Q: The site on the putative transcriptional regulatory protein TcrX mixes exposed hydrophobic side chains with charged residues and open backbone groups. How does a binder cover the greasy parts without leaving the polar ones short of partners?

The target sequence is: MTDARILVVDDEPNIRDLLSTGLSFAGFQVKTVANGAATISAVLEEEPDLIILDVMLPDMNGFSVTKRLRGAGFTAPILFLTAKDGTEDKIEGLNAGGDDYVTKPFSLDEIVARAQAILRRTMQADEESVIRAGELSMDQDTHDVHVGKEAIELSPTEFKLLRYLMLNPNRVLSKAQILDHVWEYDFNGDAGIVESYISYLRRKIDPHTEESLIQTKRGFGYMLKVGKTA

The starting minibinder, 86 residues long, is: MSLKFGNFEIKAEFEDENRLRVSLRDEDDEEDYLIIYIDLDGDDGFDENFEKASEFAEEHGLDVNELMFAMAEASKLAVDAYKASQ

Modelled complex:
């Protein structure tokens, strides 16, 4: 977060100075430019994590800048600064690939809060390919699974089962729920397969933990325990 | 053995060497029982018990997970007490 790079684009020197000072105080690395051509050059030189972009620039419309950047593969979020009556600008900005907008006049606190919120969402979106539950992490795209720092190898069925448990931490799941989710209703084998696969997961996970993470709640079902028991 | 869970008392008792009877009784009304049976070998009957506990919790405005945790704890205490008596 504090290492995040922000590019501020506004043709008014007072606005550039205000935003640069305030965002730097909030812990961001800030660059400023005064126009659309300079924006494109700055992004090509060093990609920012966020652009704060005035729609009204002397050489280009800010939406046109955004479309060019998106066409060149720039995917980081953009916060538009718009005129007071910017309803049409909001629609055009969203179509151009912007993430949010602020109308002028604005407060510095509002800009800082929105920048922080946008960057938090972007960081959280990157983590959505990775599921985390306590010591467990799982990359849904690569199928890499870790217990702490230790990688473990799971079969496709074991992966599906662990994923379901990790998405429902500290919740007792019934055998029927597990069968339906992991084996998809067309399962016609022995219902004991659930107990077997819980056992397979325990054999692979338990060597890397002090306590068994996958628990049998006697009489009811199975649960992934996250956090300490009292 | 018995445990308190809100206004309910949870009792877990051996019915035979491998089977527990776990019951919930309202302190104010002895007729409001939830009864489940737990076989100590395997997970047969888990889904029936899960469904019964879920229906009971919904009817009485209880949290299903907390109810199952309490009933499982009562069961553990009964098993531990049995082992200590051997």
């Amino acid at each position: 977060m504090t290492d995040a790079r922000i590019l501020v684009v506004d043709d008014e020197p007072n606005i550039r100075d205000l935003l640069s000072t305030g965002l730097s105080f909030a812990g961001f690395q800030v660059k400023t430019v005064a126009n659309g051509a300079a924006t494109i050059s700055a992004v090509l030189e060093e990609e920012p994590d966020l652009i704060i972009l005035d729609v009204m620039l002397p050489d280009m419309n800010g939406f046109s800048v955004t479309k060019r950047l998106r066409g060149a593969g720039f995917t980081a979020p953009i916060l538009f600064l718009t005129a007071k009556d910017g309803t049409e600008d909001k629609i055009e900005g969203l179509n151009a690939g912007g993430d949010d907008y602020v109308t002028k006049p604005f407060s510095l606190d509002e800009i800082v809060a929105r920048a922080q919120a946008i960057l938090r969402r972007t960081m959280q979106a990157d983590e959505e390919s990775v599921i985390r539950a306590g010591e467990l992490s799982m990359d849904q795209d690569t199928h890499d699974v870790h217990v702490g720092k230790e990688a473990i190898e799971l079969s496709p069925t074991e992966f599906k089962l662990l994923r379901y448990l990790m998405l429902n931490p500290n919740r007792v799941l019934s055998k029927a729920q597990i069968l339906d989710h992991v084996w998809e209703y067309d399962f016609n084998g022995d219902a004991g397969i659930v107990e077997s696969y819980i056992s397979y997961l325990r054999r692979k996970i338990d060597p890397h933990t002090e306590e068994s993470l996958i628990q049998t709640k006697r009489g009811f079902g199975y649960m992934l325990k996250v956090g300490k028991t009292a | 053995m018995s445990l308190k869970f809100g206004n309910f008392e949870i009792k877990a008792e051996f019915e035979d060497e491998n089977r527990l009877r776990v019951s919930l009784r309202d302190e104010d009304d002895e007729e409001d029982y939830l009864i489940i049976y737990i076989d100590l070998d395997g997970d047969d009957g888990f889904d029936e018990n899960f469904e019964k506990a879920s229906e009971f919790a919904e009817e009485h405005g209880l949290d299903v997970n907390e109810l199952m945790f309490a009933m499982a704890e009562a069961s553990k205490l009964a098993v531990d007490a049995y082992k200590a008596s051997q």

A: Comparing variants shows how. Every structure here is a computed model of the two proteins together, and every outcome is a prediction rather than a measurement. At the start, two binder helices, a strand and a loop face two main stretches of the target, Arg171 to Ala176 and Thr216 to Met223. Each new design is made from the best design so far and judged against it.

Q: What does Phe69→Leu do in the binder's second helix?

A: The modelled interaction gets much stronger, and Leu69 is carried forward. Leucine touches the same target residues as phenylalanine, Val172, Lys217 and Met223, while binder Gly42 gains a backbone hydrogen bond to target Arg218. A smaller, branched side chain may let the helix settle better, though the contacts alone don't explain so large a gain.

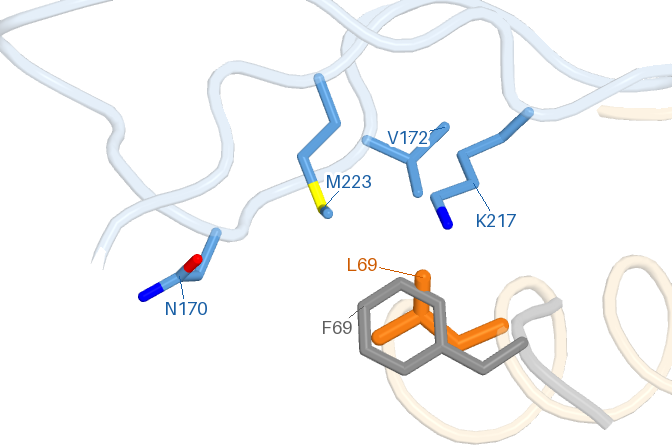
Phe69→Leu is shown near target Val172, Lys217 and Met223, with the old side chain gray, the new one orange and target residues blue. In every panel, a dashed line is a polar contact in that particular model; the text counts only contacts that most of the models share.

Q: And Phe46→Glu, in the first helix?

A: It makes the modelled interaction weaker, so Phe46 stays. The ring lies along target Thr216 and Arg218 through Gly221, whereas glutamate reaches only Gly219 and Phe220. Binder Gly42 and Asp43 also lose hydrogen bonds to the target. Glycines leave the main chain exposed, and a flat ring probably covers it better than a carboxylate that prefers water.

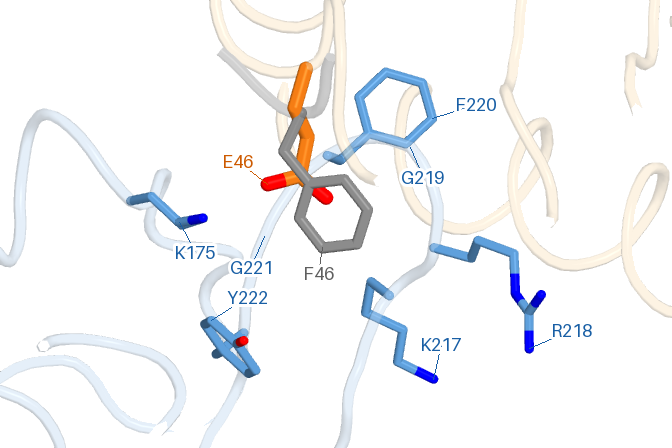
Phe46→Glu appears beside target Arg218, Gly219, Phe220 and Gly221.

Q: How does Asn65→Asp fare in the second helix?

A: The modelled interaction becomes far weaker, and the replacement is dropped. Asn65 rests against target Arg171 and hydrogen-bonds to the backbone of Asn170 and Val172. The variant has no reliable placement on the target, so its contacts can't be read. Aspartate has nearly the same shape, but its side chain cannot donate a hydrogen bond to a backbone carbonyl, which is a likely cause.

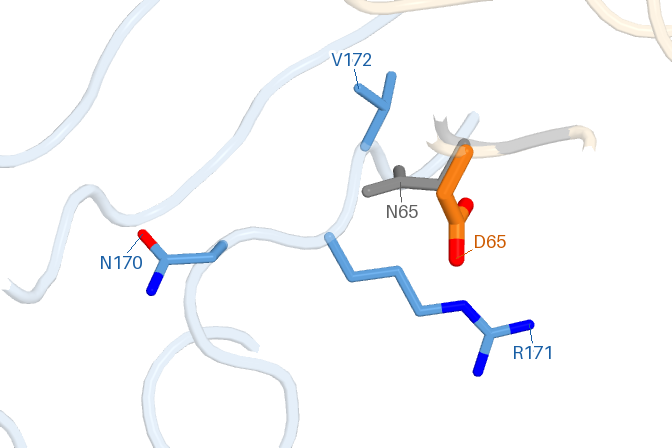
Asn65→Asp is laid onto the earlier design's pose, beside target Asn170, Arg171 and Val172.

Q: What about Phe50→Pro, in the first helix?

A: This design has a much weaker modelled interaction, so Phe50 remains. Phenylalanine covers target Val172 and Ser174, while proline makes no lasting contact. The binder shifts, and its Asp43 loses its backbone hydrogen bond and packing with target Lys175. Proline both removes the aromatic ring and tends to disrupt helices, and either could contribute.

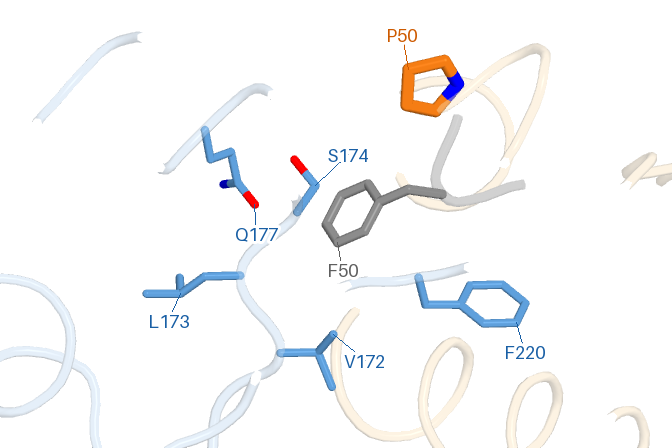
Phe50→Pro is shown with target Val172, Ser174, Gln177 and Phe220.

Q: Back at position 69, what follows from Leu69→Asp?

A: The modelled interaction weakens sharply, and leucine keeps its place. Aspartate forms a salt bridge with target Lys217 but gives up the packing against Val172 and Met223. Binder Asn65 also loses its bond to the backbone of target Asn170. An ion pair apparently cannot make up for the lost hydrophobic cover here.

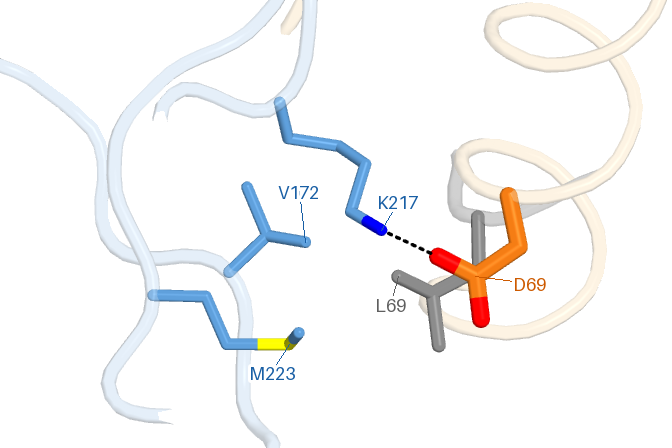
Leu69→Asp is drawn with target Val172, Lys217 and Met223.

Q: What happens with Asp43→Tyr, in the loop before the first helix?

A: The modelled interaction gets weaker, so Asp43 is retained. Aspartate makes a salt bridge with target Lys175 and a hydrogen bond to Tyr222, although it sits near the like charge of Glu195. Tyrosine keeps the backbone hydrogen bond to Lys175 and leans on Glu195, but loses the salt bridge and the Tyr222 bond. Those polar links seem worth more than relief from the repulsion.

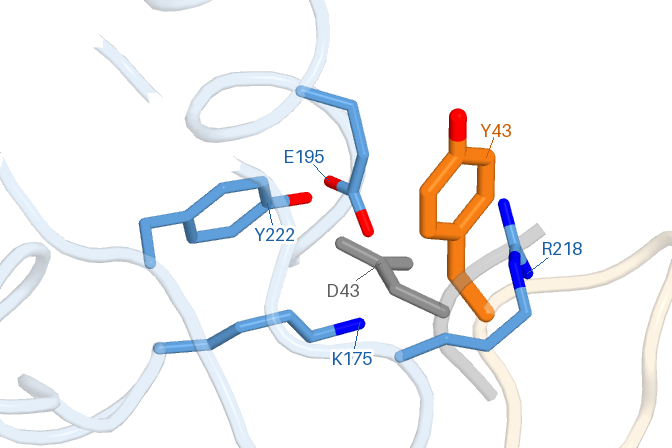
Asp43→Tyr is shown near target Lys175, Glu195 and Tyr222, with the old binder laid onto the new pose.

Q: And Phe46→Trp?

A: The modelled interaction gets stronger, making this the best design so far. Tryptophan lies on the same target residues, Thr216 and Arg218 through Gly221, and its larger ring plausibly covers them more fully. Binder Phe50 also reaches target Gln177. The gain comes despite lost hydrogen bonds from binder Gly42 to target Arg218 and from binder Asp43 to target Tyr222, so neither appears essential.

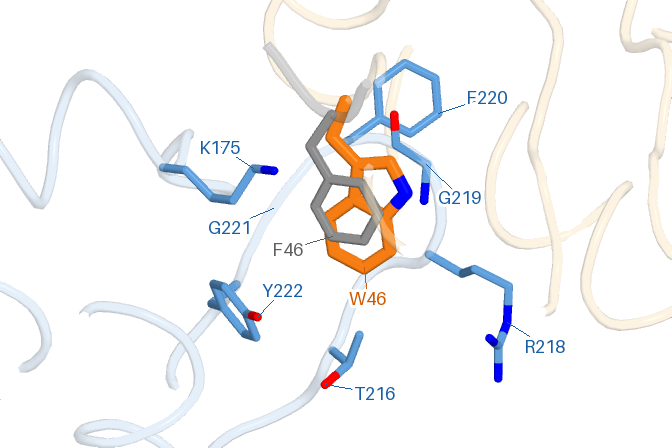
Phe46→Trp appears against target Thr216, Arg218, Gly219, Phe220 and Gly221.

Q: What comes of Asn49→Phe/Met68→Leu, one replacement in each helix?

A: Together they leave the modelled interaction far weaker, and the pair is set aside. Binder Asn49 hydrogen-bonds to the backbone of target Gly219 and touches Phe220, while binder Met68 sits against Val172 and Phe220. The variant cannot be placed with confidence. Phenylalanine's side chain can't supply that hydrogen bond, but this design doesn't separate the two replacements.

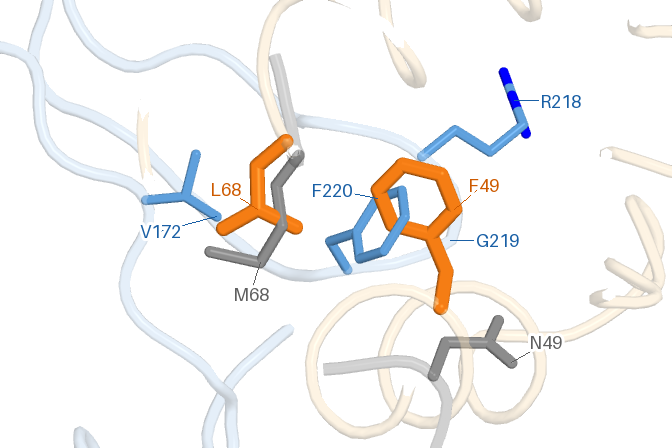
Asn49→Phe/Met68→Leu is laid onto the earlier design's pose, near target Val172, Gly219 and Phe220.

Q: How about Glu48→Ala/Asn65→Asp?

A: The result is a much weaker modelled interaction, and neither replacement is kept. Binder Glu48, in the first helix, has no consistent target contact, whereas Asn65 holds the target backbone at Asn170 and Val172. No dependable arrangement emerges for the variant. Asn65→Asp alone has the same effect, so it could account for this, leaving the role of Ala48 unknown.

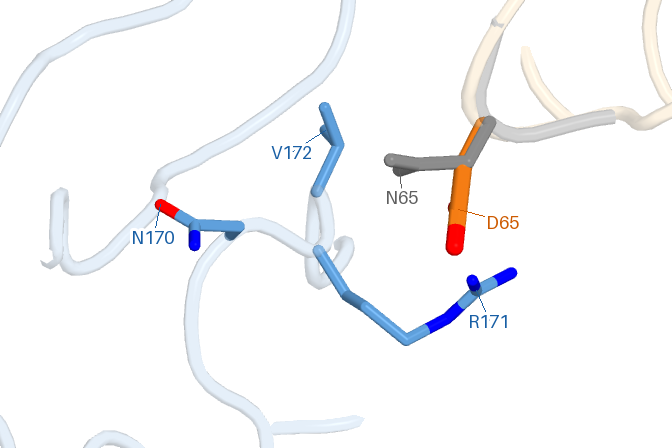
Asn65→Asp is overlaid on the earlier design's pose, with target Asn170, Arg171 and Val172.

Q: What does Met68→Leu/Lys76→Asp do, with both in the second helix?

A: It strengthens the modelled interaction, and both replacements join the best design so far. Leu68 keeps methionine's contacts with target Val172 and Phe220. Lys76 has no stable target partner, but Asp76 forms a salt bridge with target Arg218, which binder Val79 now touches too. The charge reversal is an appealing explanation, though neither replacement is tested alone. Leu68 is at least tolerated here, which casts suspicion on Phe49 in the earlier pair.

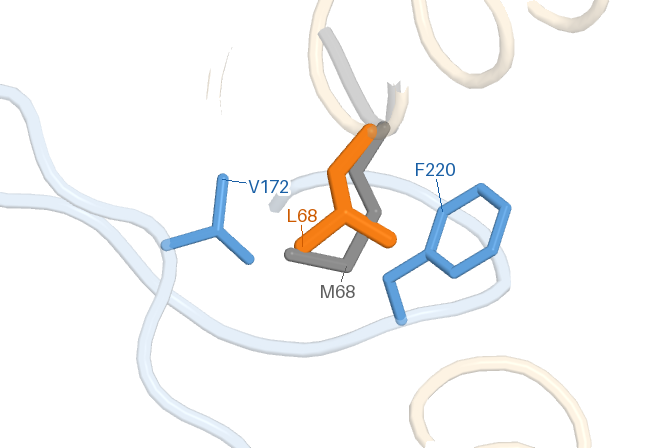
Met68→Leu is shown beside target Val172 and Phe220.

Q: And Asn49→Trp?

A: The modelled interaction gets weaker, so Asn49 stays. Tryptophan still contacts target Phe220 but loses the hydrogen bond to the Gly219 backbone. This position seems to benefit more from a small, well-placed polar group than from extra aromatic surface.

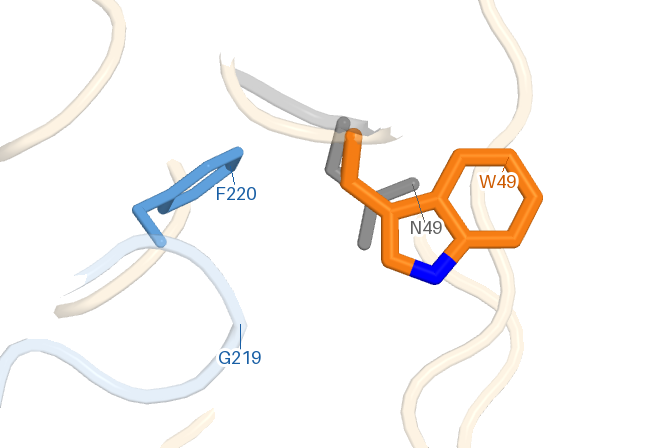
Asn49→Trp is drawn with target Gly219 and Phe220.

Q: What is the effect of Asp43→Arg?

A: The modelled interaction is about unchanged, and the best design so far keeps Asp43. Arginine gives up the contacts with target Lys175, pairing instead with Glu195 and hydrogen-bonding to Tyr222. With opposite target charges within reach, this loop position can apparently trade one salt bridge for another.

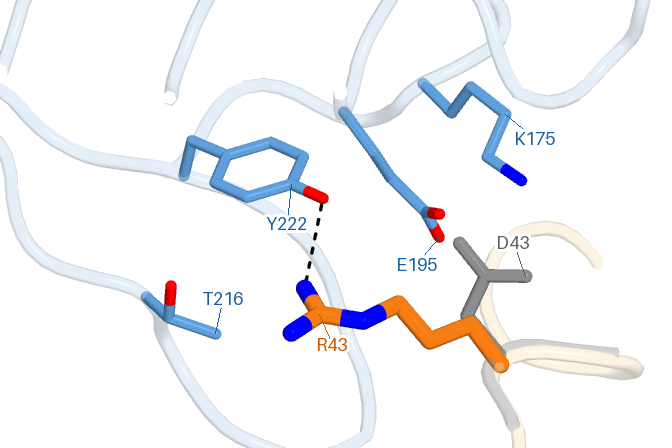
Asp43→Arg appears among target Lys175, Glu195, Thr216 and Tyr222.

Q: How does Asp43→Val/Trp46→Phe compare?

A: Its modelled interaction is weaker, and the design is not kept. Val43 retains the backbone hydrogen bond to target Lys175 and touches Lys175 and Glu195, but can form no salt bridge. Phe46 lacks tryptophan's contact with target Arg218. Both losses fit the single replacements at these positions, though their shares are unclear.

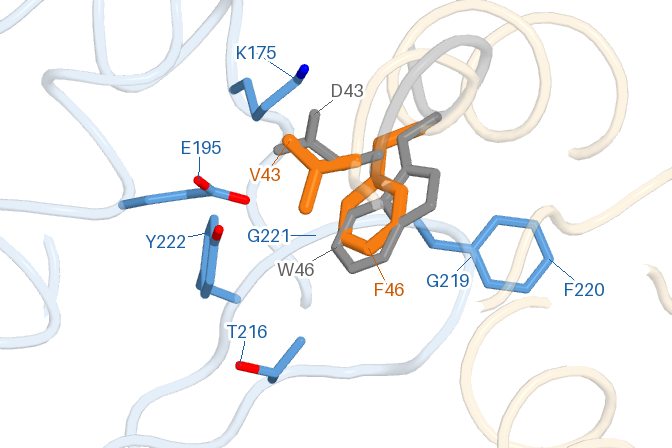
Asp43→Val/Trp46→Phe is shown with target Lys175, Glu195, Thr216, Gly219 and Phe220.

Q: What about Phe50→Tyr/Ala53→Phe, both in the first helix?

A: The pair weakens the modelled interaction, so Phe50 and Ala53 remain. Tyr50 keeps the contacts with target Val172, Ser174 and Gln177, adds Leu173 and Phe220, and hydrogen-bonds to Gln177 and the Val172 backbone. Phe53 presses on target Phe220, which alanine only grazes. These added contacts don't explain the outcome, although crowding or the cost of burying a hydroxyl might.

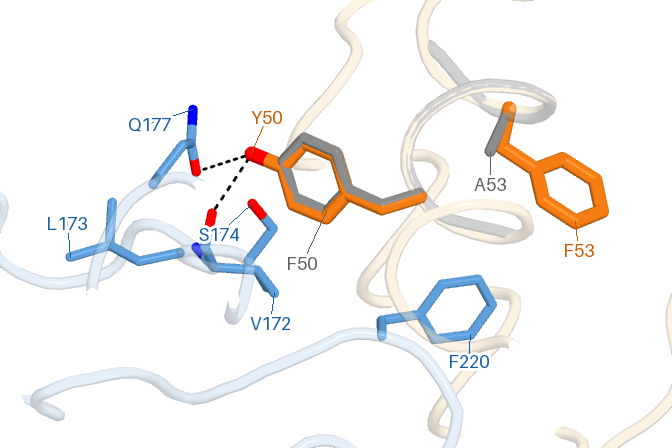
Phe50→Tyr/Ala53→Phe is drawn near target Val172, Leu173, Ser174, Gln177 and Phe220.

Q: And Trp46→Phe/Val79→Ala?

A: The modelled interaction gets weaker, and neither replacement is adopted. Phe46 no longer reaches target Arg218, and Ala79, in the second helix, only brushes it. Binder Leu40 and Ser75 pick up contacts with that arginine, apparently without compensating, and binder Phe50 loses target Gln177. The result agrees with a preference for tryptophan at 46 but doesn't establish what Val79 contributes.

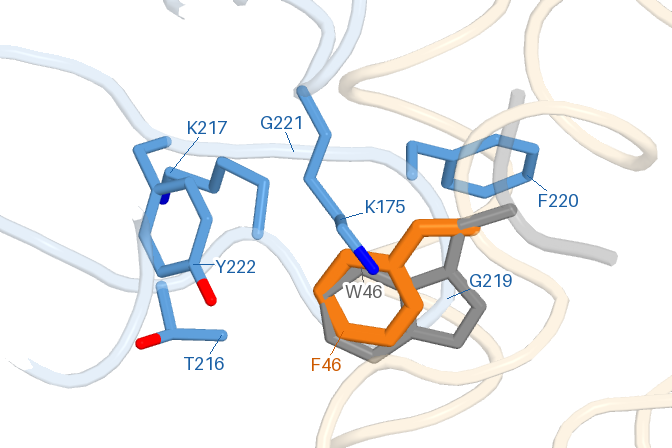
Trp46→Phe appears beside target Thr216, Gly219, Phe220 and Gly221.

Q: Which design ranks highest overall?

A: The one carrying Phe46→Trp/Met68→Leu/Phe69→Leu/Lys76→Asp. Its modelled interaction is much stronger than the starting design's, and its interface is predicted with confidence.

Its sequence is: MSLKFGNFEIKAEFEDENRLRVSLRDEDDEEDYLIIYIDLDGDDGWDENFEKASEFAEEHGLDVNELLLAMAEASDLAVDAYKASQ

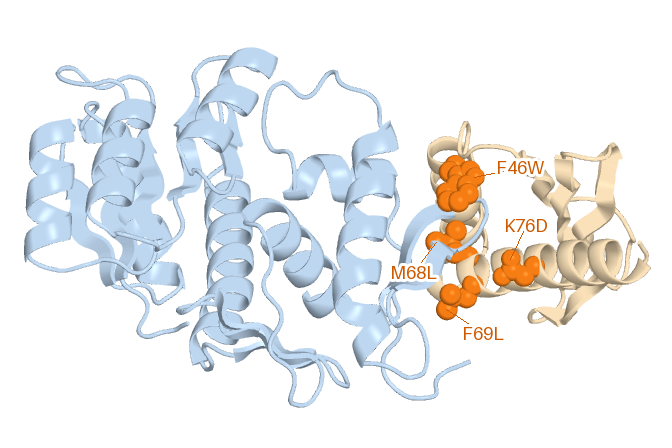
The whole final complex is shown with the target pale blue, the binder pale orange and the side chains that differ from the start as orange spheres.

Q: So what does this target want from a binder?

A: The predictions favor hydrophobic cover around target Val172 and Phe220. On the binder, that means a broad ring at 46, preferably tryptophan, phenylalanine at 50 and leucine at 69. Leu68 shares this surface with Ile36, Met71 and Ala72, though those three are never varied.

Around that core, they favor asparagines at binder positions 49 and 65 to hydrogen-bond with the target backbone, and a charged residue at 43, either aspartate for target Lys175 or arginine for target Glu195. Binder Asp76, facing target Arg218, is favored in combination with Leu68.

They disfavor acidic side chains at binder positions 46, 65 and 69, proline at 50, bulky aromatics at 43 or 49, and Tyr50 together with Phe53. An extra contact or salt bridge does not by itself make the modelled interaction stronger, so each needs weighing against what the old side chain provides.